A lysine in the C-terminal tail is the most distinctive residue of this site on cytochrome c from Pelagicoccus, offering a binder a positive charge, a long aliphatic stem and a backbone outside any helix. The rest of the site is largely helical, with small alanines set among charged and aromatic residues. The binder is a nanobody (VHH) of 112 residues. All structures and binding outcomes described here come from computation, and none has been measured.

Target sequence: MNTIKLTTIAIGLCTSSSLVASDFDIAAAWEKDCRKCHAEDGSGLTKKGRKLRLKDYRKAEVQAKMSDEEIVKAIKDGVEKDGEFTMNPYAEDYTVEEIHAFIAYIRAMKKE

Starting binder sequence: EVQLVESGGGLVQAGGSLRLSCVASGIITNGNYMAWYRQPPGNERDWVATIYGDSIDYADSVKGRFTVSRDNAKNTLYLQMNSLEPEDTATYYCWDANRLIWGQGTLVTVSS

The predicted pose of the binder on its target:
Amino acid sequence: MNTIKLTTIAIGLCTSSSLVASDFDIAAAWEKDCRKCHAEDGSGLTKKGRKLRLKDYRKAEVQAKMSDEEIVKAIKDGVEKDGEFTMNPYAEDYTVEEIHAFIAYIRAMKKE
Amino acid sequence: EVQLVESGGGLVQAGGSLRLSCVASGIITNGNYMAWYRQPPGNERDWVATIYGDSIDYADSVKGRFTVSRDNAKNTLYLQMNSLEPEDTATYYCWDANRLIWGQGTLVTVSS
Repeated sequence: MNTIKLTTIAIGLCTSSSLVASDFDIAAAWEKDCRKCHAEDGSGLTKKGRKLRLKDYRKAEVQAKMSDEEIVKAIKDGVEKDGEFTMNPYAEDYTVEEIHAFIAYIRAMKKE
Repeated sequence: EVQLVESGGGLVQAGGSLRLSCVASGIITNGNYMAWYRQPPGNERDWVATIYGDSIDYADSVKGRFTVSRDNAKNTLYLQMNSLEPEDTATYYCWDANRLIWGQGTLVTVSS
């Protein structure tokens, strides 16, 4: 009940003017909440990422198999295995629009 | 506040081409995560392509037919659509992930 503010309500009106939006620092958010497991480049080649067998977002086949809806669900609800979160839920930390910004960040990780 | 305005949509026959523009009312740079999405009639918004700096990633369904480019001097993102198919019929949206803003959309209709 504490971190989700009136700003989330205003996002639902993004086709209309009136709200002053500041930039979302996607890279800082990734560093804070995602890098320890997923790595800076999304490879998942970290101690935790290897233990959890995280997918390597740099691979085209991995990117092709992920829908935006699946990524939204994973970030919002987290991922559980055997009653334990292997990825924490972030619905109280990020708005739907910020989650879509994470998706753009992830999509940009694919290597040529 | 910054707004995104898409244009260039219209009616085109299958096999044809269209070039969409997304003009930002503020500065965009190579540091912006920008994307194209589309919403087919009666369906959810689907990811089309993402651009960040020189990194560009495309959905499999458009790869090889669509090309994203950016002209930072004009604050404009482009989507060149070639070899259009009826299933490409949708409203196309520009997304700025740093600013968390969507454009209003431009309708593309591909007739068979």

Residues are numbered sequentially along each chain, with no antibody scheme. In the starting model, the binder's CDR2 meets the end of the target's last helix and the tail, including that lysine, Lys110. CDR1 lies over the same helix, and CDR3 covers its earlier turns and the target's Phe24. Each variant is built on the running best, initially the starting design, and compared with it.

Applied to the running best, D57N with N98G is predicted to disfavor binding. The binder's Asp57 in CDR2 forms a salt bridge with the target's Lys110, and its Asn98 in CDR3 makes a backbone-to-backbone hydrogen bond with the target's Phe24. Asparagine removes the charge at 57, while glycine at 98 may loosen the loop. The variant has no reliable pose, and neither edit can be singled out.

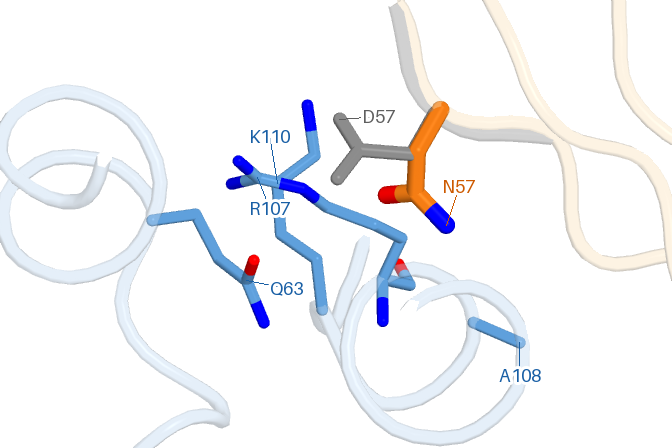
D57N laid onto the earlier pose near the target's Arg107, Ala108 and Lys110, with the old side chain gray, the new one orange and target residues blue. In every panel, a dashed line is a polar contact in that particular model; the discussion ignores those that don't recur across predictions.

Relative to the running best, D57T makes the predicted interaction much stronger. The binder gives up its salt bridge at 57, but threonine hydrogen-bonds to the backbone of the target's Arg107 and nestles against Ala108 and Lys110. The pose shifts, and the binder's framework Tyr37 gains packing against the target's Asp68. A hydroxyl for the backbone and a methyl for packing seem to suit this helix end better than a charge. D57T is carried forward.

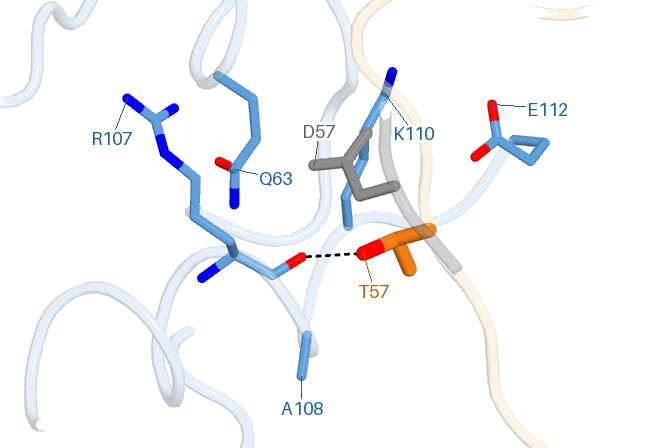
D57T beside the target's Arg107, Ala108 and Lys110.

The model says A59W with W95H greatly weakens the interface. In the running best, the binder's Ala59 in CDR2 only grazes the target's Lys110, whereas Trp95 in CDR3 spreads across the target's Glu97, His100 and Ala101. Histidine offers a smaller, more polar ring, and tryptophan at 59 adds considerable bulk. Either could matter, but no dependable pose emerges to show which.

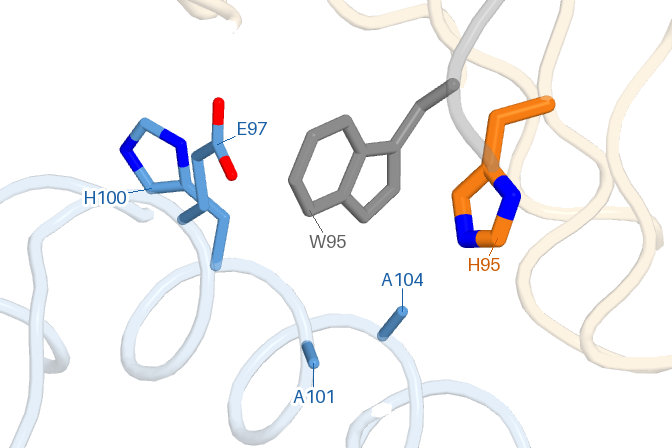
W95H with the target's Glu97, His100, Ala101 and Ala104.

If the binder undergoes T57K and L100Y, its complex is expected to form much less readily. Lysine at 57 removes the hydroxyl that bonds to the target's Arg107 backbone and brings a positive charge near Arg107 and Lys110. In CDR3, a rigid ring replaces the leucine that rests on the target's Phe24, Glu97 and Glu98. Repulsion and crowding are both plausible, though the binder cannot be placed with confidence.

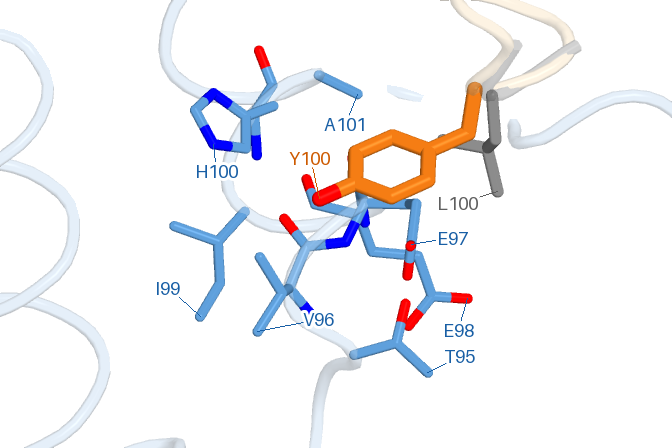
L100Y laid onto the earlier pose near the target's Glu97, Glu98 and Ala101.

With Y33H and T57D on the binder, computed affinity falls far below that of the running best. Tyr33 in CDR1 covers a largely nonpolar patch made of the target's Ile26, Ala104, Tyr105 and Ala108, which histidine would probably cover less well. T57D also undoes the earlier favorable edit, so the loss cannot be assigned to position 33. The model finds no convincing pose.

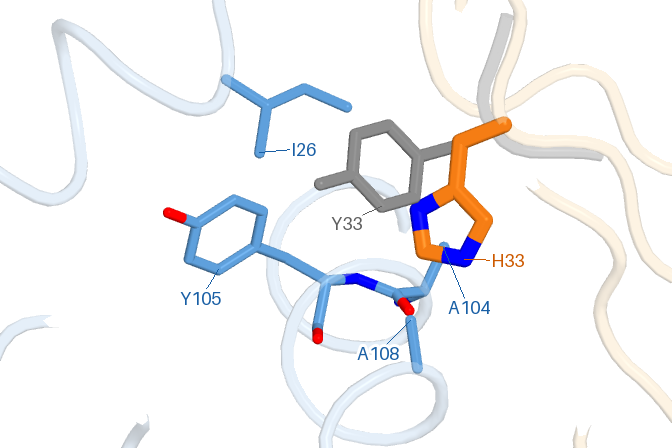
Y33H laid onto the earlier pose among the target's Ile26, Ala104, Tyr105 and Ala108.

Seemingly, the Y33F and W95K variant has a far lower predicted affinity than the running best. Phenylalanine keeps the binder's ring at 33 and loses only the hydroxyl. Lysine at 95 is the more drastic change, replacing a broad flat surface over the target's Glu97, His100 and Ala101 with a flexible charged chain. That makes it the likelier cause, but the edits are not separated and the pose is uncertain.

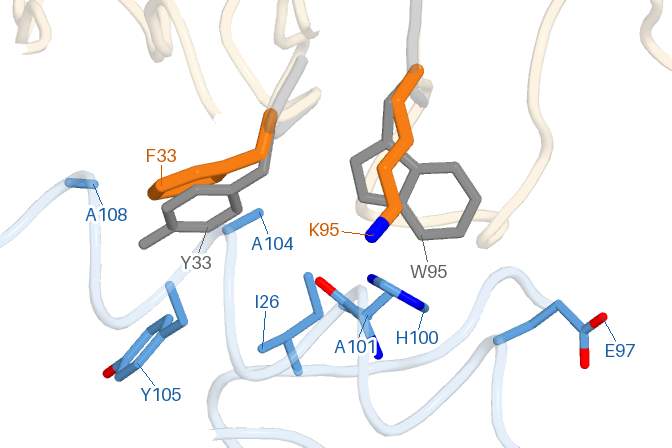
Y33F and W95K laid onto the earlier pose, with the target's Ile26, Glu97, His100 and Tyr105.

Applied to the running best, Y58K with A97I strongly disfavors binding in the model. The binder's Tyr58 in CDR2 hydrogen-bonds through its backbone to the target's Lys110, and its Ala97 in CDR3 sits against the target's Ala101. Facing alanines suggest a close approach with little room for isoleucine, and lysine at 58 adds positive charge near Lys110. Without a trustworthy pose, both explanations remain inferences.

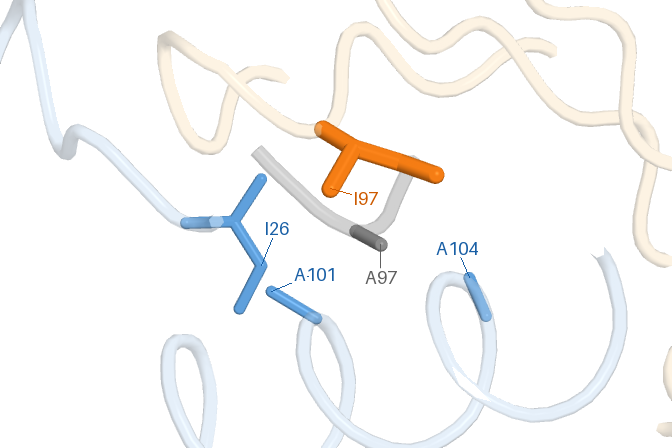
A97I near the target's Ile26, Ala101 and Ala104.

Relative to the running best, W95F with L100M makes the modelled interaction weaker. Phenylalanine at the binder's position 95 retains contact with the target's His100 but no longer reaches Glu97 or Ala101. Methionine at 100 touches the target's Phe24, Glu97 and Glu98 just as leucine does. The contacts point toward the smaller ring at 95, although methionine may contribute.

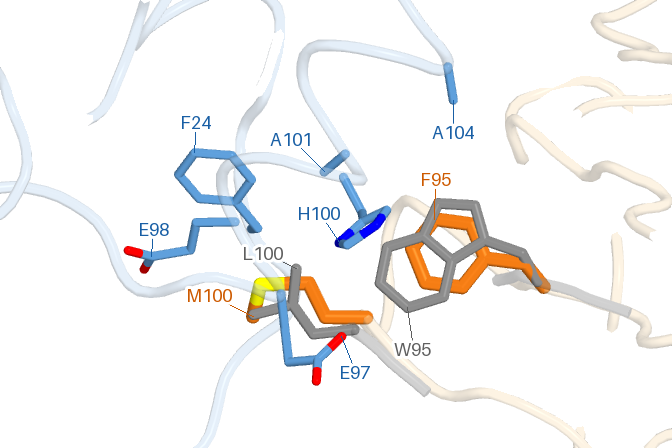
W95F and L100M with the target's Phe24, Glu97, Glu98, His100 and Ala101.

The model says Y58F with A59E strengthens the interface. The binder's Phe58 keeps the backbone hydrogen bond to the target's Lys110, and Glu59 only brushes that lysine, as alanine did. The contacts therefore do not explain the gain. A negative charge near the lysine might help at a distance, but neither edit is tested alone. Both join the running best.

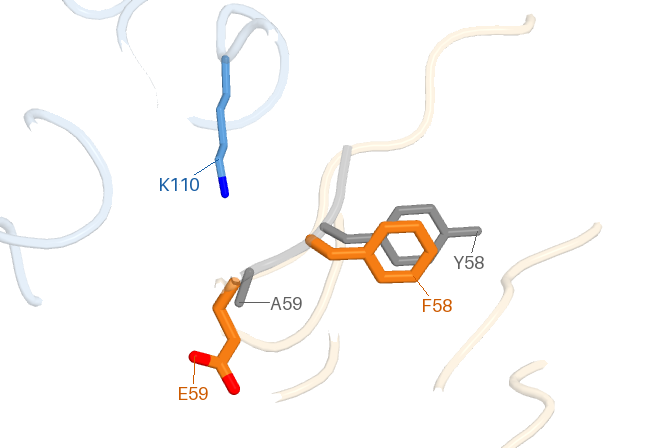
Y58F and A59E beside the target's Lys110.

If the binder undergoes L100V, the complex is predicted to form much less readily. Valine still meets the target's Phe24, Glu97 and Glu98, and the binder's Trp95 even picks up contact with the target's Ala101, so the contacts do not account for the drop. Valine is shorter than leucine and branches closer to the backbone, so it may fill this space less well or strain CDR3.

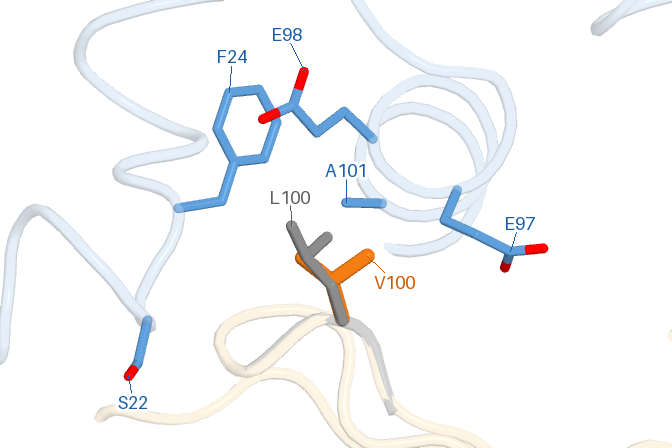
L100V with the target's Phe24, Glu97 and Glu98.

With R99L and L100G on the binder, expected affinity is far below that of the running best. Arg99 in CDR3 has only a glancing contact with the target's Asp23, and leucine removes its complementary charge. Glycine at 100 removes the whole side chain that lies against the target's Phe24, Glu97 and Glu98. No well-defined pose results. The outcome fits a need for length at 100, though R99L may share responsibility.

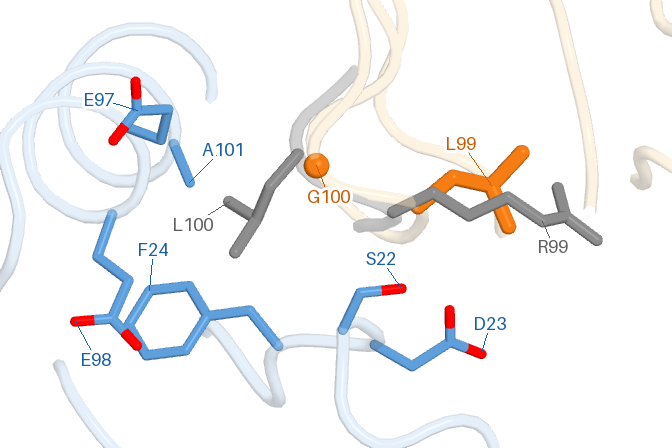
R99L and L100G laid onto the earlier pose near the target's Asp23, Phe24, Glu97 and Glu98.

Seemingly, the N30D and Y52G variant has a higher predicted affinity than the running best. The binder's position 30 in CDR1 makes no consistent target contact before or after, and position 52 in CDR2 only skims the target's Ala108 either way. The gains are elsewhere: the binder's Thr50 settles against the target's Ala104, and its Ser55 hydrogen-bonds to the backbone of Ala108. Removing the tyrosine ring may let CDR2 sit closer, but the edits are not separated. Both are carried forward.

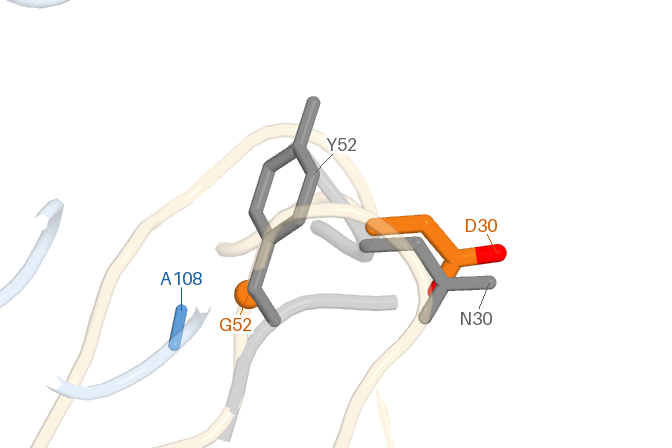
Y52G and N30D, shown with the target's Ala108.

Applied to the running best, T57D with F58Y is predicted to disfavor binding heavily. Both edits restore starting residues. The binder's Asp57 regains its salt bridge with the target's Lys110 but loses the hydrogen bond to the Arg107 backbone. Tyr58 hardly reaches Lys110, where Phe58 makes backbone hydrogen bonds to both Lys110 and Glu112.

Nearby, the binder's Asp60 loses its salt bridge to the target's Lys110, and its Lys63 leaves Glu112. New packing by the binder's Trp47, Thr50 and Ser55 apparently does not compensate. Aspartate at 57 may hold the lysine at the expense of this wider network, which would agree with the effect of D57T alone.

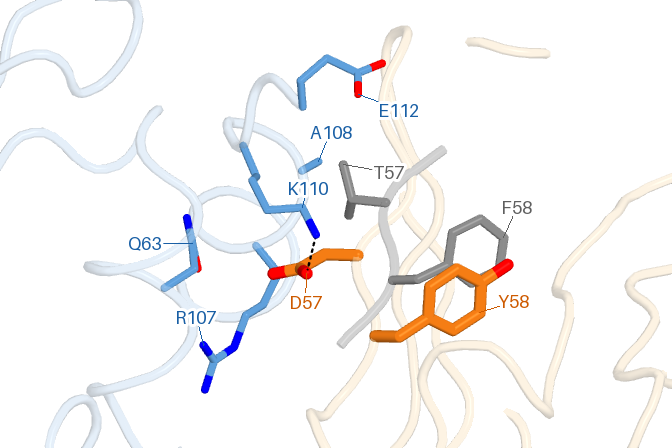
T57D and F58Y with the target's Arg107, Ala108, Lys110 and Glu112.

Relative to the running best, T50W with A97V makes the computed interaction much weaker. The binder's Thr50 in CDR2 lies against the target's Ala104 and Ala108, and its Ala97 against the target's Ala101. Both edits add bulk where the helix approaches closely, and could push the binder away. The model cannot settle on a pose, so their shares are unknown.

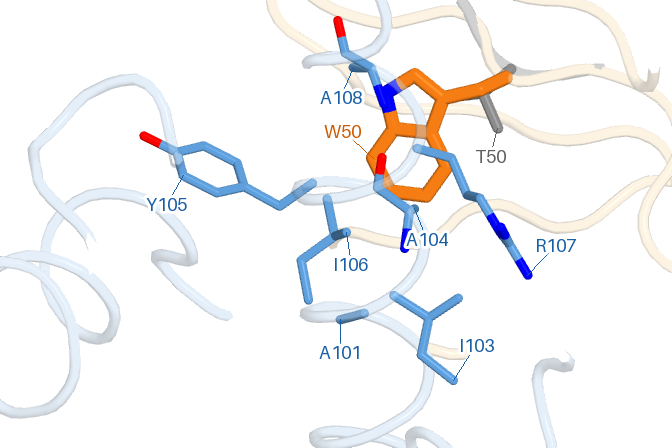
T50W laid onto the earlier pose near the target's Ala104, Arg107 and Ala108.

The model says L100K leaves the interface about as strong as before. Lysine keeps the binder's contacts with the target's Phe24, Glu97 and Glu98 and adds a salt bridge to Glu98, while the binder's Trp95 loses touch with the target's Glu97. Its long stem probably stands in for leucine, with the added bridge bringing no net gain. The running best keeps Leu100.

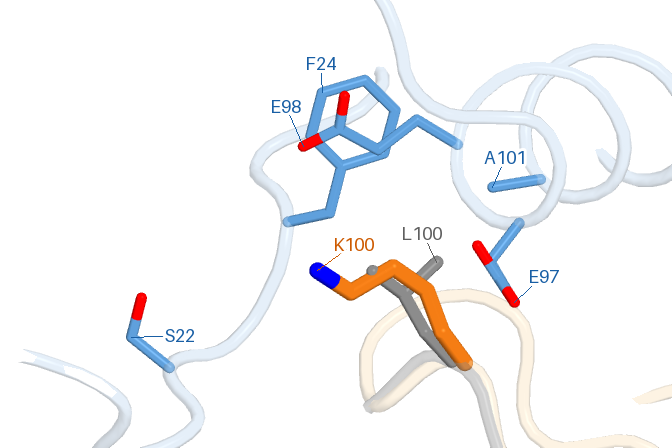
L100K with the target's Phe24, Glu97 and Glu98.

If the binder undergoes F58D and W95P, its complex is expected to form far less readily. Proline removes the ring that lies on the target's Glu97 and His100 and may distort the base of CDR3. Aspartate at 58 could in principle keep the backbone hydrogen bonds to the target's Lys110 and Glu112, but puts a negative charge near that glutamate. No credible pose is available to distinguish these effects.

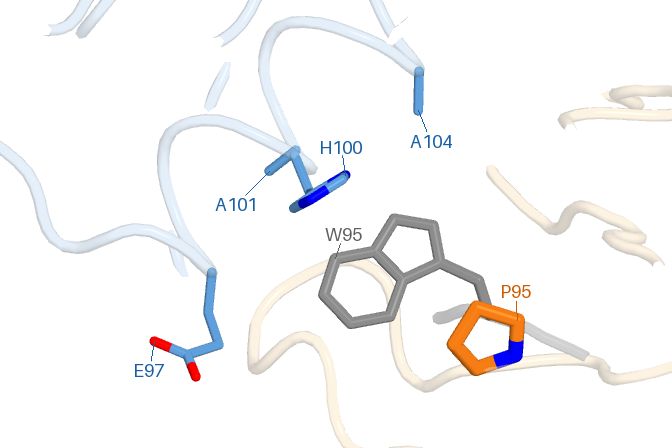
W95P laid onto the earlier pose near the target's Glu97, His100 and Ala101.

With A97E on the binder, predicted affinity drops far below that of the running best. The binder's small methyl against the target's Ala101 becomes a longer, charged side chain, close to a helix bearing the target's own Glu97 and Glu98. The pose is unresolved, but this single edit shows that position 97 is sensitive. Crowding would also fit the isoleucine and valine variants, and charge may add to the cost here.

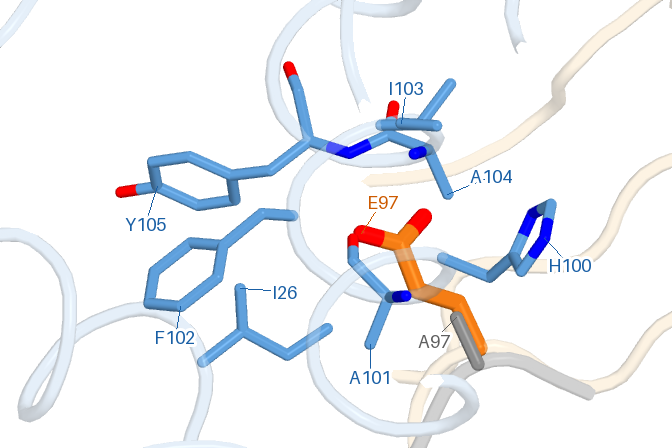
A97E laid onto the earlier pose near the target's Ile26, His100, Ala101 and Ala104.

The best design overall is the N30D and Y52G variant, which also carries D57T, Y58F and A59E. It has a confidently modelled interface and is predicted to bind far better than the starting design.

Final binder sequence: EVQLVESGGGLVQAGGSLRLSCVASGIITDGNYMAWYRQPPGNERDWVATIGGDSITFEDSVKGRFTVSRDNAKNTLYLQMNSLEPEDTATYYCWDANRLIWGQGTLVTVSS

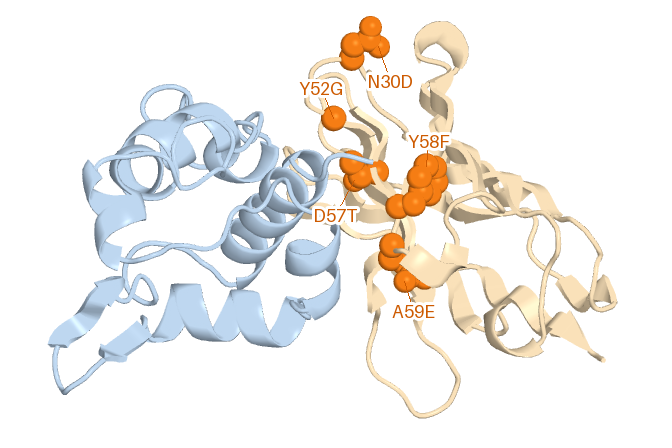
The final complex, with the target pale blue, the binder pale orange and side chains that differ from the start as orange spheres.

At the target's helix end and tail, the predictions favor backbone hydrogen bonding, led by threonine at binder position 57 and accompanied by Ser55 and Phe58. The binder's Asp60 and Lys63 then pair with the target's Lys110 and Glu112. Along the helix, they favor small side chains at binder positions 50 and 97, facing the target's alanines, flanked by the broad rings of Tyr33 and Trp95. The evidence for 33, 50 and 95 comes only from combined edits. Beside the target's Phe24, Glu97 and Glu98, binder position 100 does best with the reach of leucine or lysine, while Asn98 holds the Phe24 backbone.

The predictions argue most directly against aspartate at binder position 57 despite its salt bridge, glutamate at 97 and valine at 100. Less directly, they discourage added bulk opposite the target's alanines and any replacement of the binder's Trp95.